# Binder mutations against a Bacteroidota adhesin domain-containing protein

A single tryptophan stands out beside a row of serine- and glycine-rich loops on the target, an adhesin domain-containing protein from Bacteroidota. The binder is a helical minibinder of 91 residues. All structures here are computed, so every effect on binding is a prediction rather than a measurement.

Target sequence: MKKYFFLLLVVALSLTVNAQNKSETEPYLTKSFAGESLSKVTAETSGGNITVTGVDPSQSKVEVFVSQNNNRKTLTDEELQSKINEDYDLDVSVKNHELTVTAKSKRRITDWKKALSFSFKIYIPKNAAADLTTSGGNISLANLSGNKGFTTSGGNLNLEALEGKTKGATSGGNINLSNSKDDMDVSTSGGNIRAEKSSGNISIVTSGGSINMEDLNGKIKATTSGGNVKGKTIAGELNASTSGGNVSLHNLTCALKAATSGGNIDVSVKNLGSYLSLYNSAGKVNLEIPKSIGIDLKLSAMKISTGTLENFNGTNSNEEIKGTVNGGGIPVTVEAGSGKIDIVFN

Starting binder sequence: MSEEKEKVLEKFREEFIEEVRKVAKKQKEEGRPGEFTYEEFGALHAAFNRKANEYINNYGEYAEDIEKIMEIFSDIEIFREKVEEIAEKLQ

Structure prediction before any mutation:
């Protein structure tokens, strides 16, 4: 036990040091596109990272970095150059206002450790579109307003200061989204998603990870299967769901639909939106909403605790409450199945 | 506390090793033993993160070390090296 834990820690520390050394390599190629009228970039690599930053057109350029994949023998500059020339097609060119940045193998590589990794740092006009693919590396985008599509299998998505349409996916990595607006559709299968300080139509989906949201405004859909959904300071309209995890949402000024099957729901509302709907199969639902508001209340559970209901007209039992509070208005529906509901009016 | 954390970590490790074993078996059946694709590393990274989150949700503070490992393995190059180390031991 102790031996395995220590071994994991030592290995991770050693690898961290090696990773720092890799990130300081000089560019293999730098190519300026200053003053070019660039409307789109298409970039593709397999093992390396892709970074795209919106800049003034006078600063447009591409930097290409090349590294060996965990090879015990360090190649000389001459050997590296020969390997690049013989085994790869590296294309950094502009045609019809479209920038192409690709590294493609000329031959089938049977051992990925013998392959080279090509990473790209790309600087283009803010309004240019981007179509980006890596299989193994991270994708990082900053300060872009054109249409953006991007995919990796194992790496993280790091997204900042984006406008316009954003659509991205990873399989294994985490997604970090900040300071962005308009249409955002991002997904991972295994990783966690963090979204903050963003507005617009936001769709964030993972299967295995947790979702953390803070300071969002707009129409938001957050879905996981295995992880928790956590949110703070959200306005507009939120649809949040998980199957196995908890839903924890606070300081809300939104219409809300939230659901889980196996976890708990803990919700506090600062200002009710046009509806509130909570569904849980078996867990506990804790709901805090403002008092002195007209609502159409519908509660169903194994046990319901509400305290005193203000100006209530309807039916009230331990397992079902249905009626109006303060003359009715906003529909508030909570179904906890075989679980419990605890609602507090503050 | 320490004994329970070690049991949780060992169980998590064994379950992840089984995921690597499944990939290694498929590689052998396809005539490419030990030859990982980037897509296979991505799928294993997804499986690792799903399992890690399951343990964090179910075991709370007893899964603290799993949470730390998940942060380290967010560097995909580190993760790939560990997967290959595991696969070598399974051969």
């Amino acid at each position: 036990m102790k031996k395995y834990f220590f071994l994991l820690l030592v290995v991770a520390l050693s690898l961290t040091v090696n990773a720092q050394n890799k990130s300081e390599t000089e560019p293999y190629l730098t190519k300026s596109f200053a003053g070019e009228s660039l409307s789109k970039v298409t970039a593709e690599t397999s093992g390396g990272n892709i970074t795209v930053t919106g800049v003034d057109p006078s600063q447009s350029k591409v930097e290409v970095f090349v590294s060996q994949n965990n090879n015990r023998k360090t190649l000389t500059d001459e050997e590296l150059q020969s390997k690049i020339n013989e085994d790869y097609d590296l294309d950094v060119s502009v045609k019809n206002h479209e920038l192409t940045v690709t590294a493609k193998s000329k031959r089938r590589i049977t051992d990925w450790k013998k392959a080279l990794s090509f990473s790209f740092k790309i600087y283009i006009p803010k309004n240019a579109a981007a179509d980006l693919t890596t299989s193994g590396g991270n994708i990082s985008l900053a300060n872009l307003s054109g249409n953006k599509g991007f995919t990796t299998s194992g790496g993280n998505l790091n997204l900042e200061a984006l406008e316009g349409k954003t659509k991205g996916a990873t399989s294994g990595g985490n997604i970090n989204l900040s300071n962005s607006k308009d249409d955002m559709d991002v997904s991972t299968s295994g990783g966690n998603i963090r979204a903050e300080k963003s507005s617009g139509n936001i769709s964030i989906v993972t299967s295995g990870g947790s979702i953390n949201m803070e300071d969002l405004n707009g129409k938001i859909k957050a879905t996981t299967s295995g992880g928790n959904v956590k949110g703070k300071t959200i306005a507009g309209e939120l649809n949040a769901s998980t199957s196995g995890g908890n839903v924890s949402l606070h300081n809300l000024t939104c219409a809300l639909k939230a659901a889980t099957s196996g976890g708990n729901i803990d919700v506090s509302v600062k200002n009710l939106g046009s509806y509130l709907s909570l569904y849980n199969s078996a867990g506990k639902v804790n709901l805090e909403i403002p008092k002195s508001i007209g609502i159409d209340l519908k509660l169903s559970a194994m046990k319901i605790s509400t305290g005193t209901l203000e100006n209530f007209n309807g039916t009230n039992s331990n397992e079902e409450i249905k009626g109006t509070v303060n003359g009715g208005g906003i529909p508030v529906t909570v179904e906890a199945g075989s679980g419990k509901i605890d609602i507090v009016f503050n | 506390m320490s004994e329970e954390k070690e049991k949780v970590l060992e169980k998590f490790r064994e379950e992840f090793i089984e995921e690597v074993r499944k990939v290694a078996k498929k590689q052998k059946e396809e005539g490419r033993p030990g030859e990982f694709t980037y897509e296979e590393f991505g799928a294993l990274h997804a499986a690792f993160n799903r399992k890690a989150n399951e343990y964090i949700n179910n075991y709370g503070e007893y899964a603290e070390d799993i949470e730390k490992i998940m942060e380290i393995f967010s560097d995909i190059e580190i993760f790939r090296e560990k997967v290959e180390e595991i696969a070598e031991k399974l051969q």

## Round 1: Position 38

Histidine in place of Tyr38, in the binder's second helix, is predicted to weaken binding greatly. Tyrosine lies against target Ser46, Gly47, Trp112, Ser135 and Gly136 and hydrogen-bonds to Asn69. Histidine loses Ser46 and Asn69, probably because it cannot reach as far.

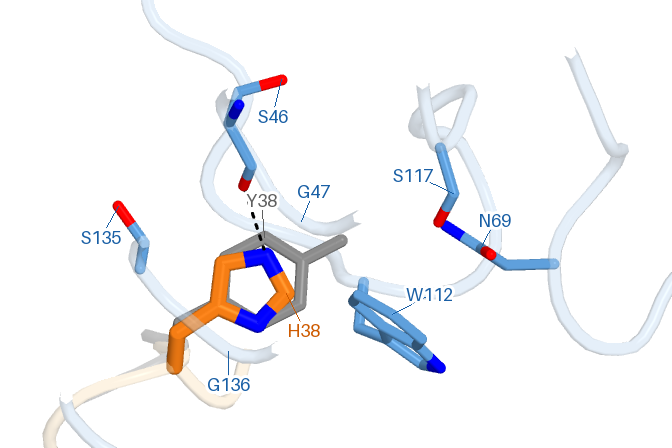
Binder Tyr38 (gray) and its histidine replacement (orange) appear with target residues (blue), including Ser46, Asn69 and Trp112. Throughout, dashed lines are the polar contacts of just the one model drawn; the text goes by what most predictions agree on, which may be fewer bonds.

## Round 2: Position 77

Aspartate in place of Glu77, in helix 4, leaves predicted binding about the same. Glutamate has no steady partner and aspartate only grazes target Lys22, so little seems at stake. Glu77 stays.

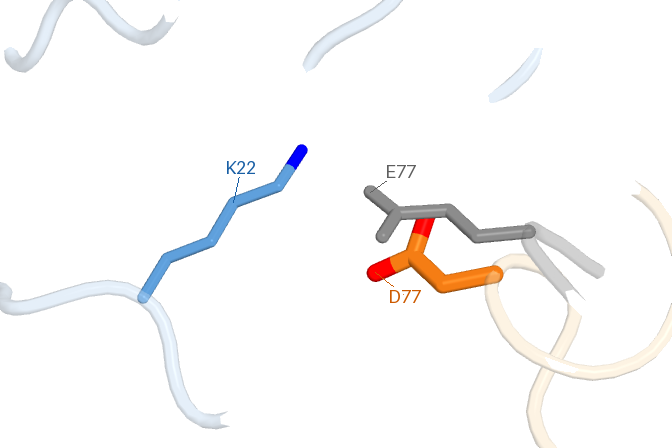
Aspartate in place of Glu77, with target Lys22.

## Round 3: Position 42

Tyrosine in place of Gly42, in helix 2, is predicted to weaken binding sharply. Glycine sits just within reach of target Ser153, Gly154, Ser171 and Gly172. The mutant cannot be placed with confidence, which suggests that a ring has no room between helix and loops.

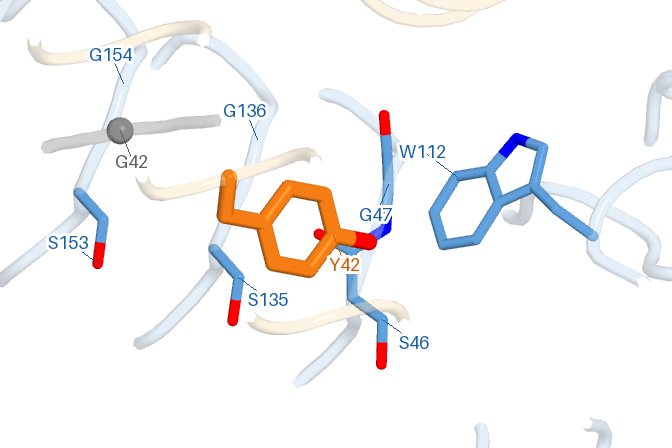
Tyrosine in place of Gly42, with target Trp112, Ser135, Ser153 and Gly154.

## Round 4: Position 50

With valine in place of Arg50, in helix 2, predicted binding is essentially unchanged. Both residues rest against target Gly208, so the positive charge appears dispensable. The mutation is not kept.

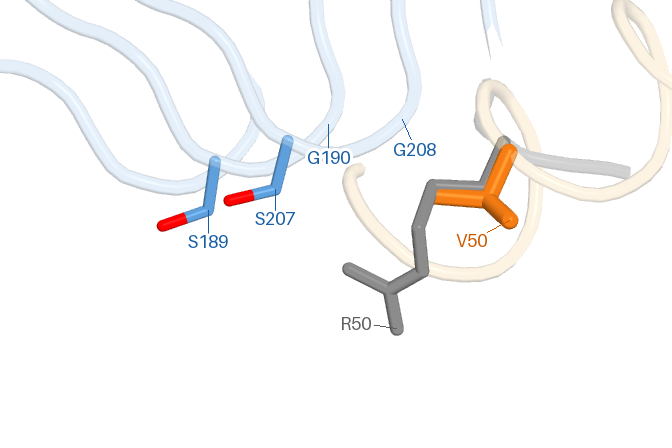
Valine in place of Arg50, with target Ser189, Gly190, Ser207 and Gly208.

## Round 5: Positions 46, 81 and 84

Isoleucine in place of Ala46, lysine in place of Glu81 and serine in place of Glu84 are together predicted to weaken binding greatly. In helix 2, Ile46 presses on target Ser171 and Gly172, which alanine only skims. In helix 4, position 81 remains peripheral, while Ser84 gives up glutamate's hydrogen bond to target Trp112 and salt bridge with Lys113. Crowding, the lost charge pair or both could be responsible.

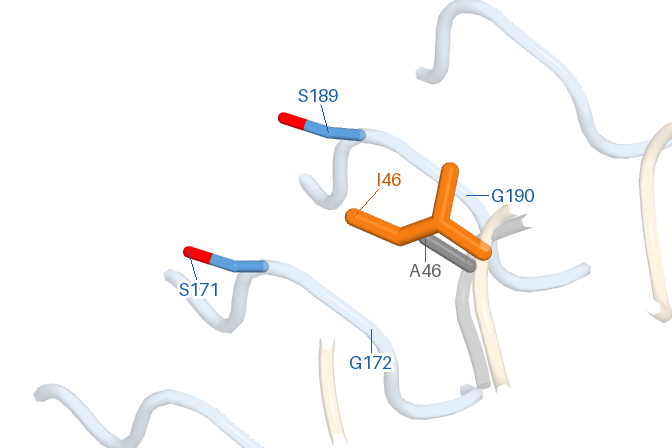
Isoleucine in place of Ala46, with target Ser171, Gly172, Ser189 and Gly190.

## Round 6: Positions 42, 50 and 70

Combining serine in place of Gly42, isoleucine in place of Arg50 and glutamine in place of Met70 is predicted to weaken binding. Ser42 hydrogen-bonds to the backbone of target Ser135, position 50 moves from target Gly208 to Gly190, and position 70, in helix 3, remains marginal. The binder shifts and trades several contacts, perhaps to accommodate serine, though no mutation is tested alone.

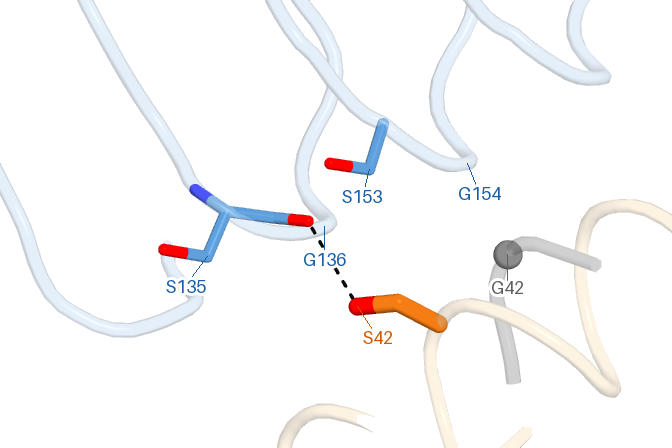
Serine in place of Gly42, with target Ser135, Gly136, Ser153 and Gly154.

## Round 7: Positions 42, 46 and 53

Helix 2 receives histidine in place of Gly42, phenylalanine in place of Ala46 and arginine in place of Asn53, and predicted binding weakens severely. Beforehand, Asn53 hydrogen-bonds to target Asn192 and the Gly208 backbone, and the two small residues brush the loops. No reliable pose emerges for the mutant, plausibly because the added bulk holds the helix away.

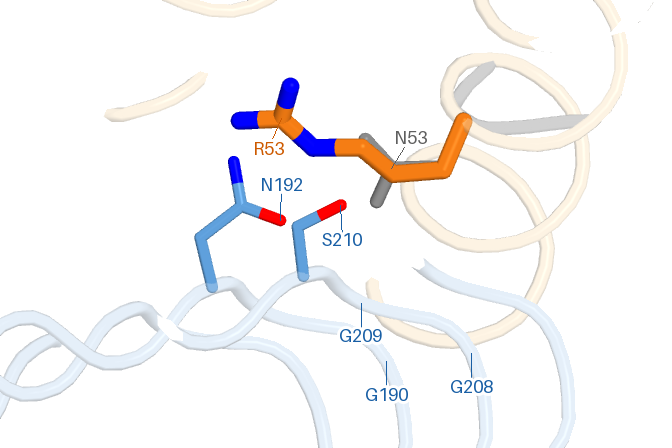
Arginine in place of Asn53, overlaid on the earlier design's pose, with target Asn192, Gly208 and Gly209.

## Round 8: Position 53

Histidine in place of Asn53 is predicted to weaken binding greatly. It keeps a hydrogen bond to target Asn192 and adds bonds to Ser210, but loses the one to the Gly208 backbone. Binder Asn57 also loses its bond to target Asn228. The original bonding geometry may matter more than the added contacts.

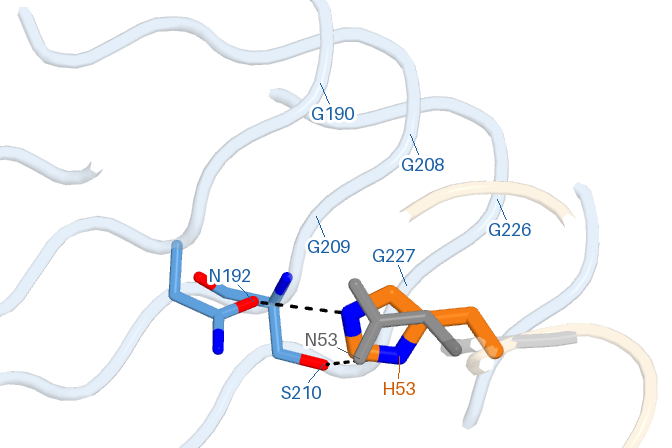
Histidine in place of Asn53, with target Asn192, Gly208, Gly209 and Ser210.

## Round 9: Position 72

Valine in place of Ile72, in helix 3, makes no appreciable difference to predicted binding. Neither residue holds a steady contact with the target. The starting binder remains the best design so far.

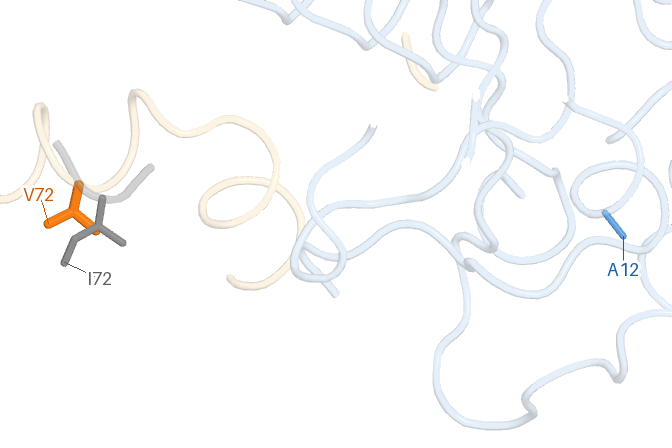
Valine in place of Ile72, with target Ala12.

## Round 10: Position 84

Aspartate in place of Glu84 is predicted to strengthen binding. The shorter acid retains the salt bridge with target Lys113 and packing against Trp112 and Lys113, but drops the hydrogen bond to Trp112. Elsewhere, binder Ile78 picks up target Val17. These contacts do not clearly explain the gain. Asp84 is carried forward.

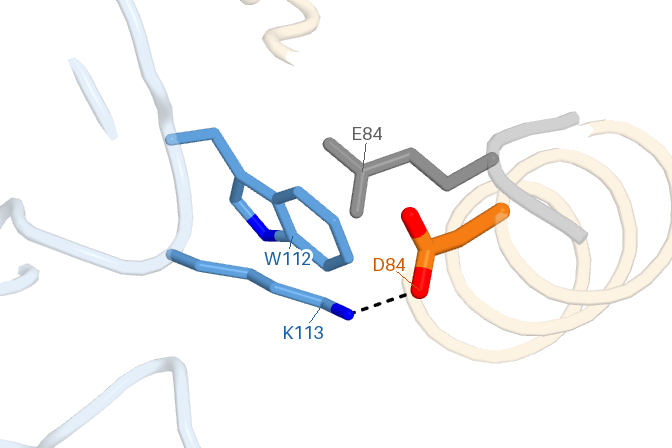
Aspartate in place of Glu84, with target Trp112 and Lys113.

## Round 11: Position 35

Histidine in place of Glu35, in a binder loop, is predicted to weaken binding. Glutamate hydrogen-bonds to target Thr110 and pairs with Lys114, despite lying against the like-charged Asp111. Histidine keeps only the Asp111 contact, so losing touch with Thr110 or Lys114 may outweigh the relief from repulsion. Glu35 stays.

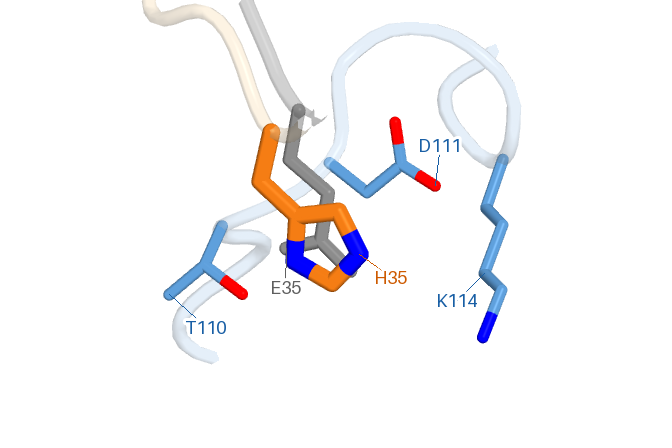
Histidine in place of Glu35, with target Thr110, Asp111 and Lys114.

## Round 12: Position 49

With leucine in place of Asn49, in helix 2, binding is predicted to weaken drastically. Asparagine hydrogen-bonds to the backbone of target Gly172 and lies against Gly190 and Gly191. The mutant's placement is uncertain, but leucine is similar in size and cannot make that bond, so the amide probably matters.

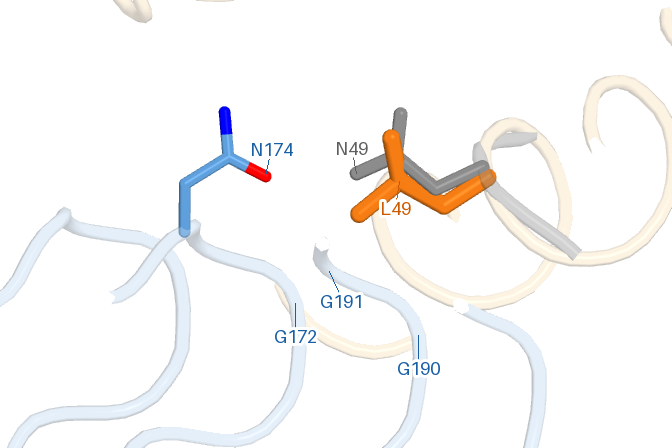
Leucine in place of Asn49, overlaid on the earlier design's pose, with target Gly172, Asn174, Gly190 and Gly191.

## Round 13: Positions 13, 45 and 50

Glutamine in place of Arg13, leucine in place of His45 and isoleucine in place of Arg50 are jointly predicted to strengthen binding. In helix 1, Gln13 exchanges arginine's contact with target Phe5 for packing and a backbone hydrogen bond at Leu7. Leu45 stays against target Gly172 without histidine's bonds to the Gly154 and Gly172 backbones. Ile50 covers target Gly190 as well as Gly208.

Nonpolar side chains may suit these flat glycine surfaces, but the binder also shifts, and no single mutation can take the credit. All three join Asp84 in the best design so far.

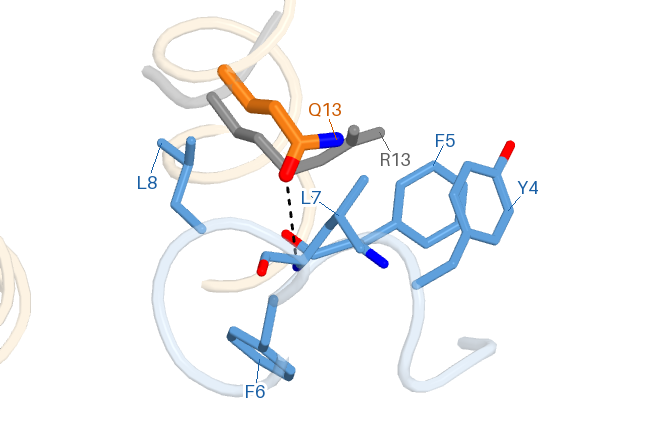
Glutamine in place of Arg13, with target Tyr4 through Leu8.

## Round 14: Positions 16, 78 and 82

Threonine in place of Phe16, methionine in place of Ile78 and arginine in place of Lys82 leave predicted binding roughly level. Position 16, in helix 1, has no steady partner either way. In helix 4, Met78 keeps target Leu15 and adds Ala19, while Arg82 grazes target Leu7, Leu8 and Ala12. Binder Gln13 loses its hydrogen bond, possibly offsetting any gain. None is kept.

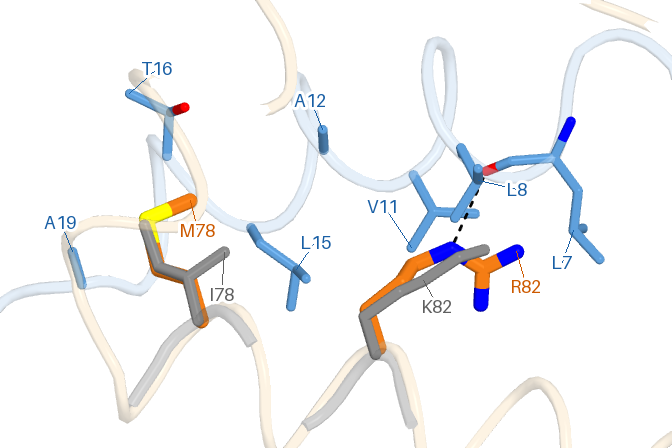
Arginine in place of Lys82 and methionine in place of Ile78, with target Leu7, Leu8, Ala12, Leu15 and Ala19.

## Round 15: Positions 35, 45 and 82

With leucine in place of Glu35, glutamine in place of Leu45 and isoleucine in place of Lys82, predicted binding holds about steady. Leu35 loses glutamate's polar bonds but touches target Thr110 and Asp111. Gln45 bonds to the backbone of target Gly154, and Ile82 meets target Val10. Meanwhile, binder Phe36 and Tyr38 lose contacts with target Trp112, and binder Glu39 loses its bond to target Ser135. Gains and losses may cancel, and the set is left behind.

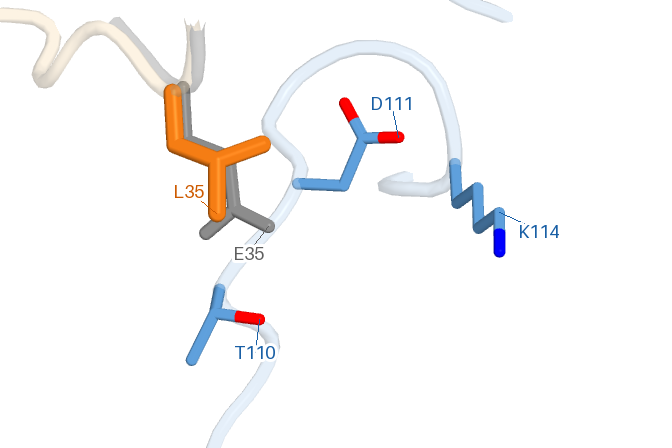
Leucine in place of Glu35, with target Thr110, Asp111 and Lys114.

## Round 16: Positions 39, 69 and 76

Asparagine in place of Glu39, phenylalanine in place of Ile69 and tyrosine in place of Ile76 are predicted to weaken binding. The hydrogen bond from position 39, in helix 2, moves from target Ser135 to Ser153. Phe69, in helix 3, newly reaches target Leu8 and Leu9. Tyr76, in helix 4, spreads beyond target Gly154 onto Gly136 and Gly155. With packing increased, the cause of the loss is unclear, and the set is dropped.

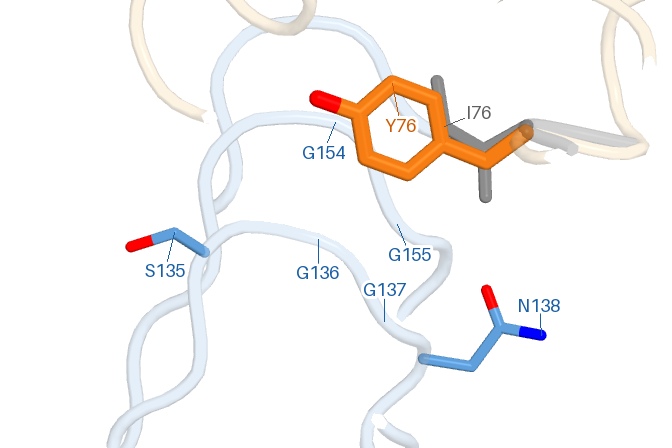
Tyrosine in place of Ile76, with target Gly136, Gly154 and Gly155.

## The final design

The best design overall comes from round 13 and carries Gln13, Leu45, Ile50 and Asp84. It is predicted to bind far more strongly than the starting binder.

Final binder sequence: MSEEKEKVLEKFQEEFIEEVRKVAKKQKEEGRPGEFTYEEFGALLAAFNIKANEYINNYGEYAEDIEKIMEIFSDIEIFREKVDEIAEKLQ

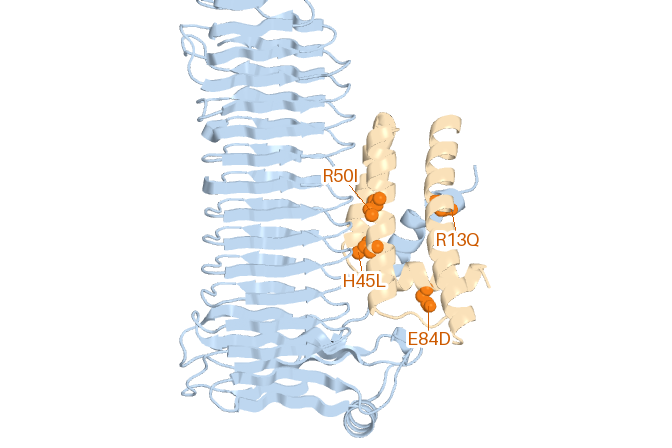
The final complex shows the target in pale blue and the binder in pale orange, with side chains that differ from the start as orange spheres.

## What this target wants from a binder

The predictions favor a helix lying close along the target's glycine-rich loops. On the binder, that means tyrosine at 38 for reach, asparagines at 49 and 53 for hydrogen bonds to the target backbone, and glycine at 42 for clearance. Alanine is the safer choice at 46, although larger residues appear only in combinations.

Near target Trp112, the models favor binder Asp84 facing target Lys113, and glutamate over histidine at binder position 35. Binder Leu45 and Ile50 are favored as a set with Gln13, though positions 45 and 50 appear to tolerate alternatives.

The predictions argue against bulk at binder position 42, leucine at 49, and histidine at 38 or 53. Extra contacts with the target's hydrophobic N-terminal helix bring no consistent predicted gain.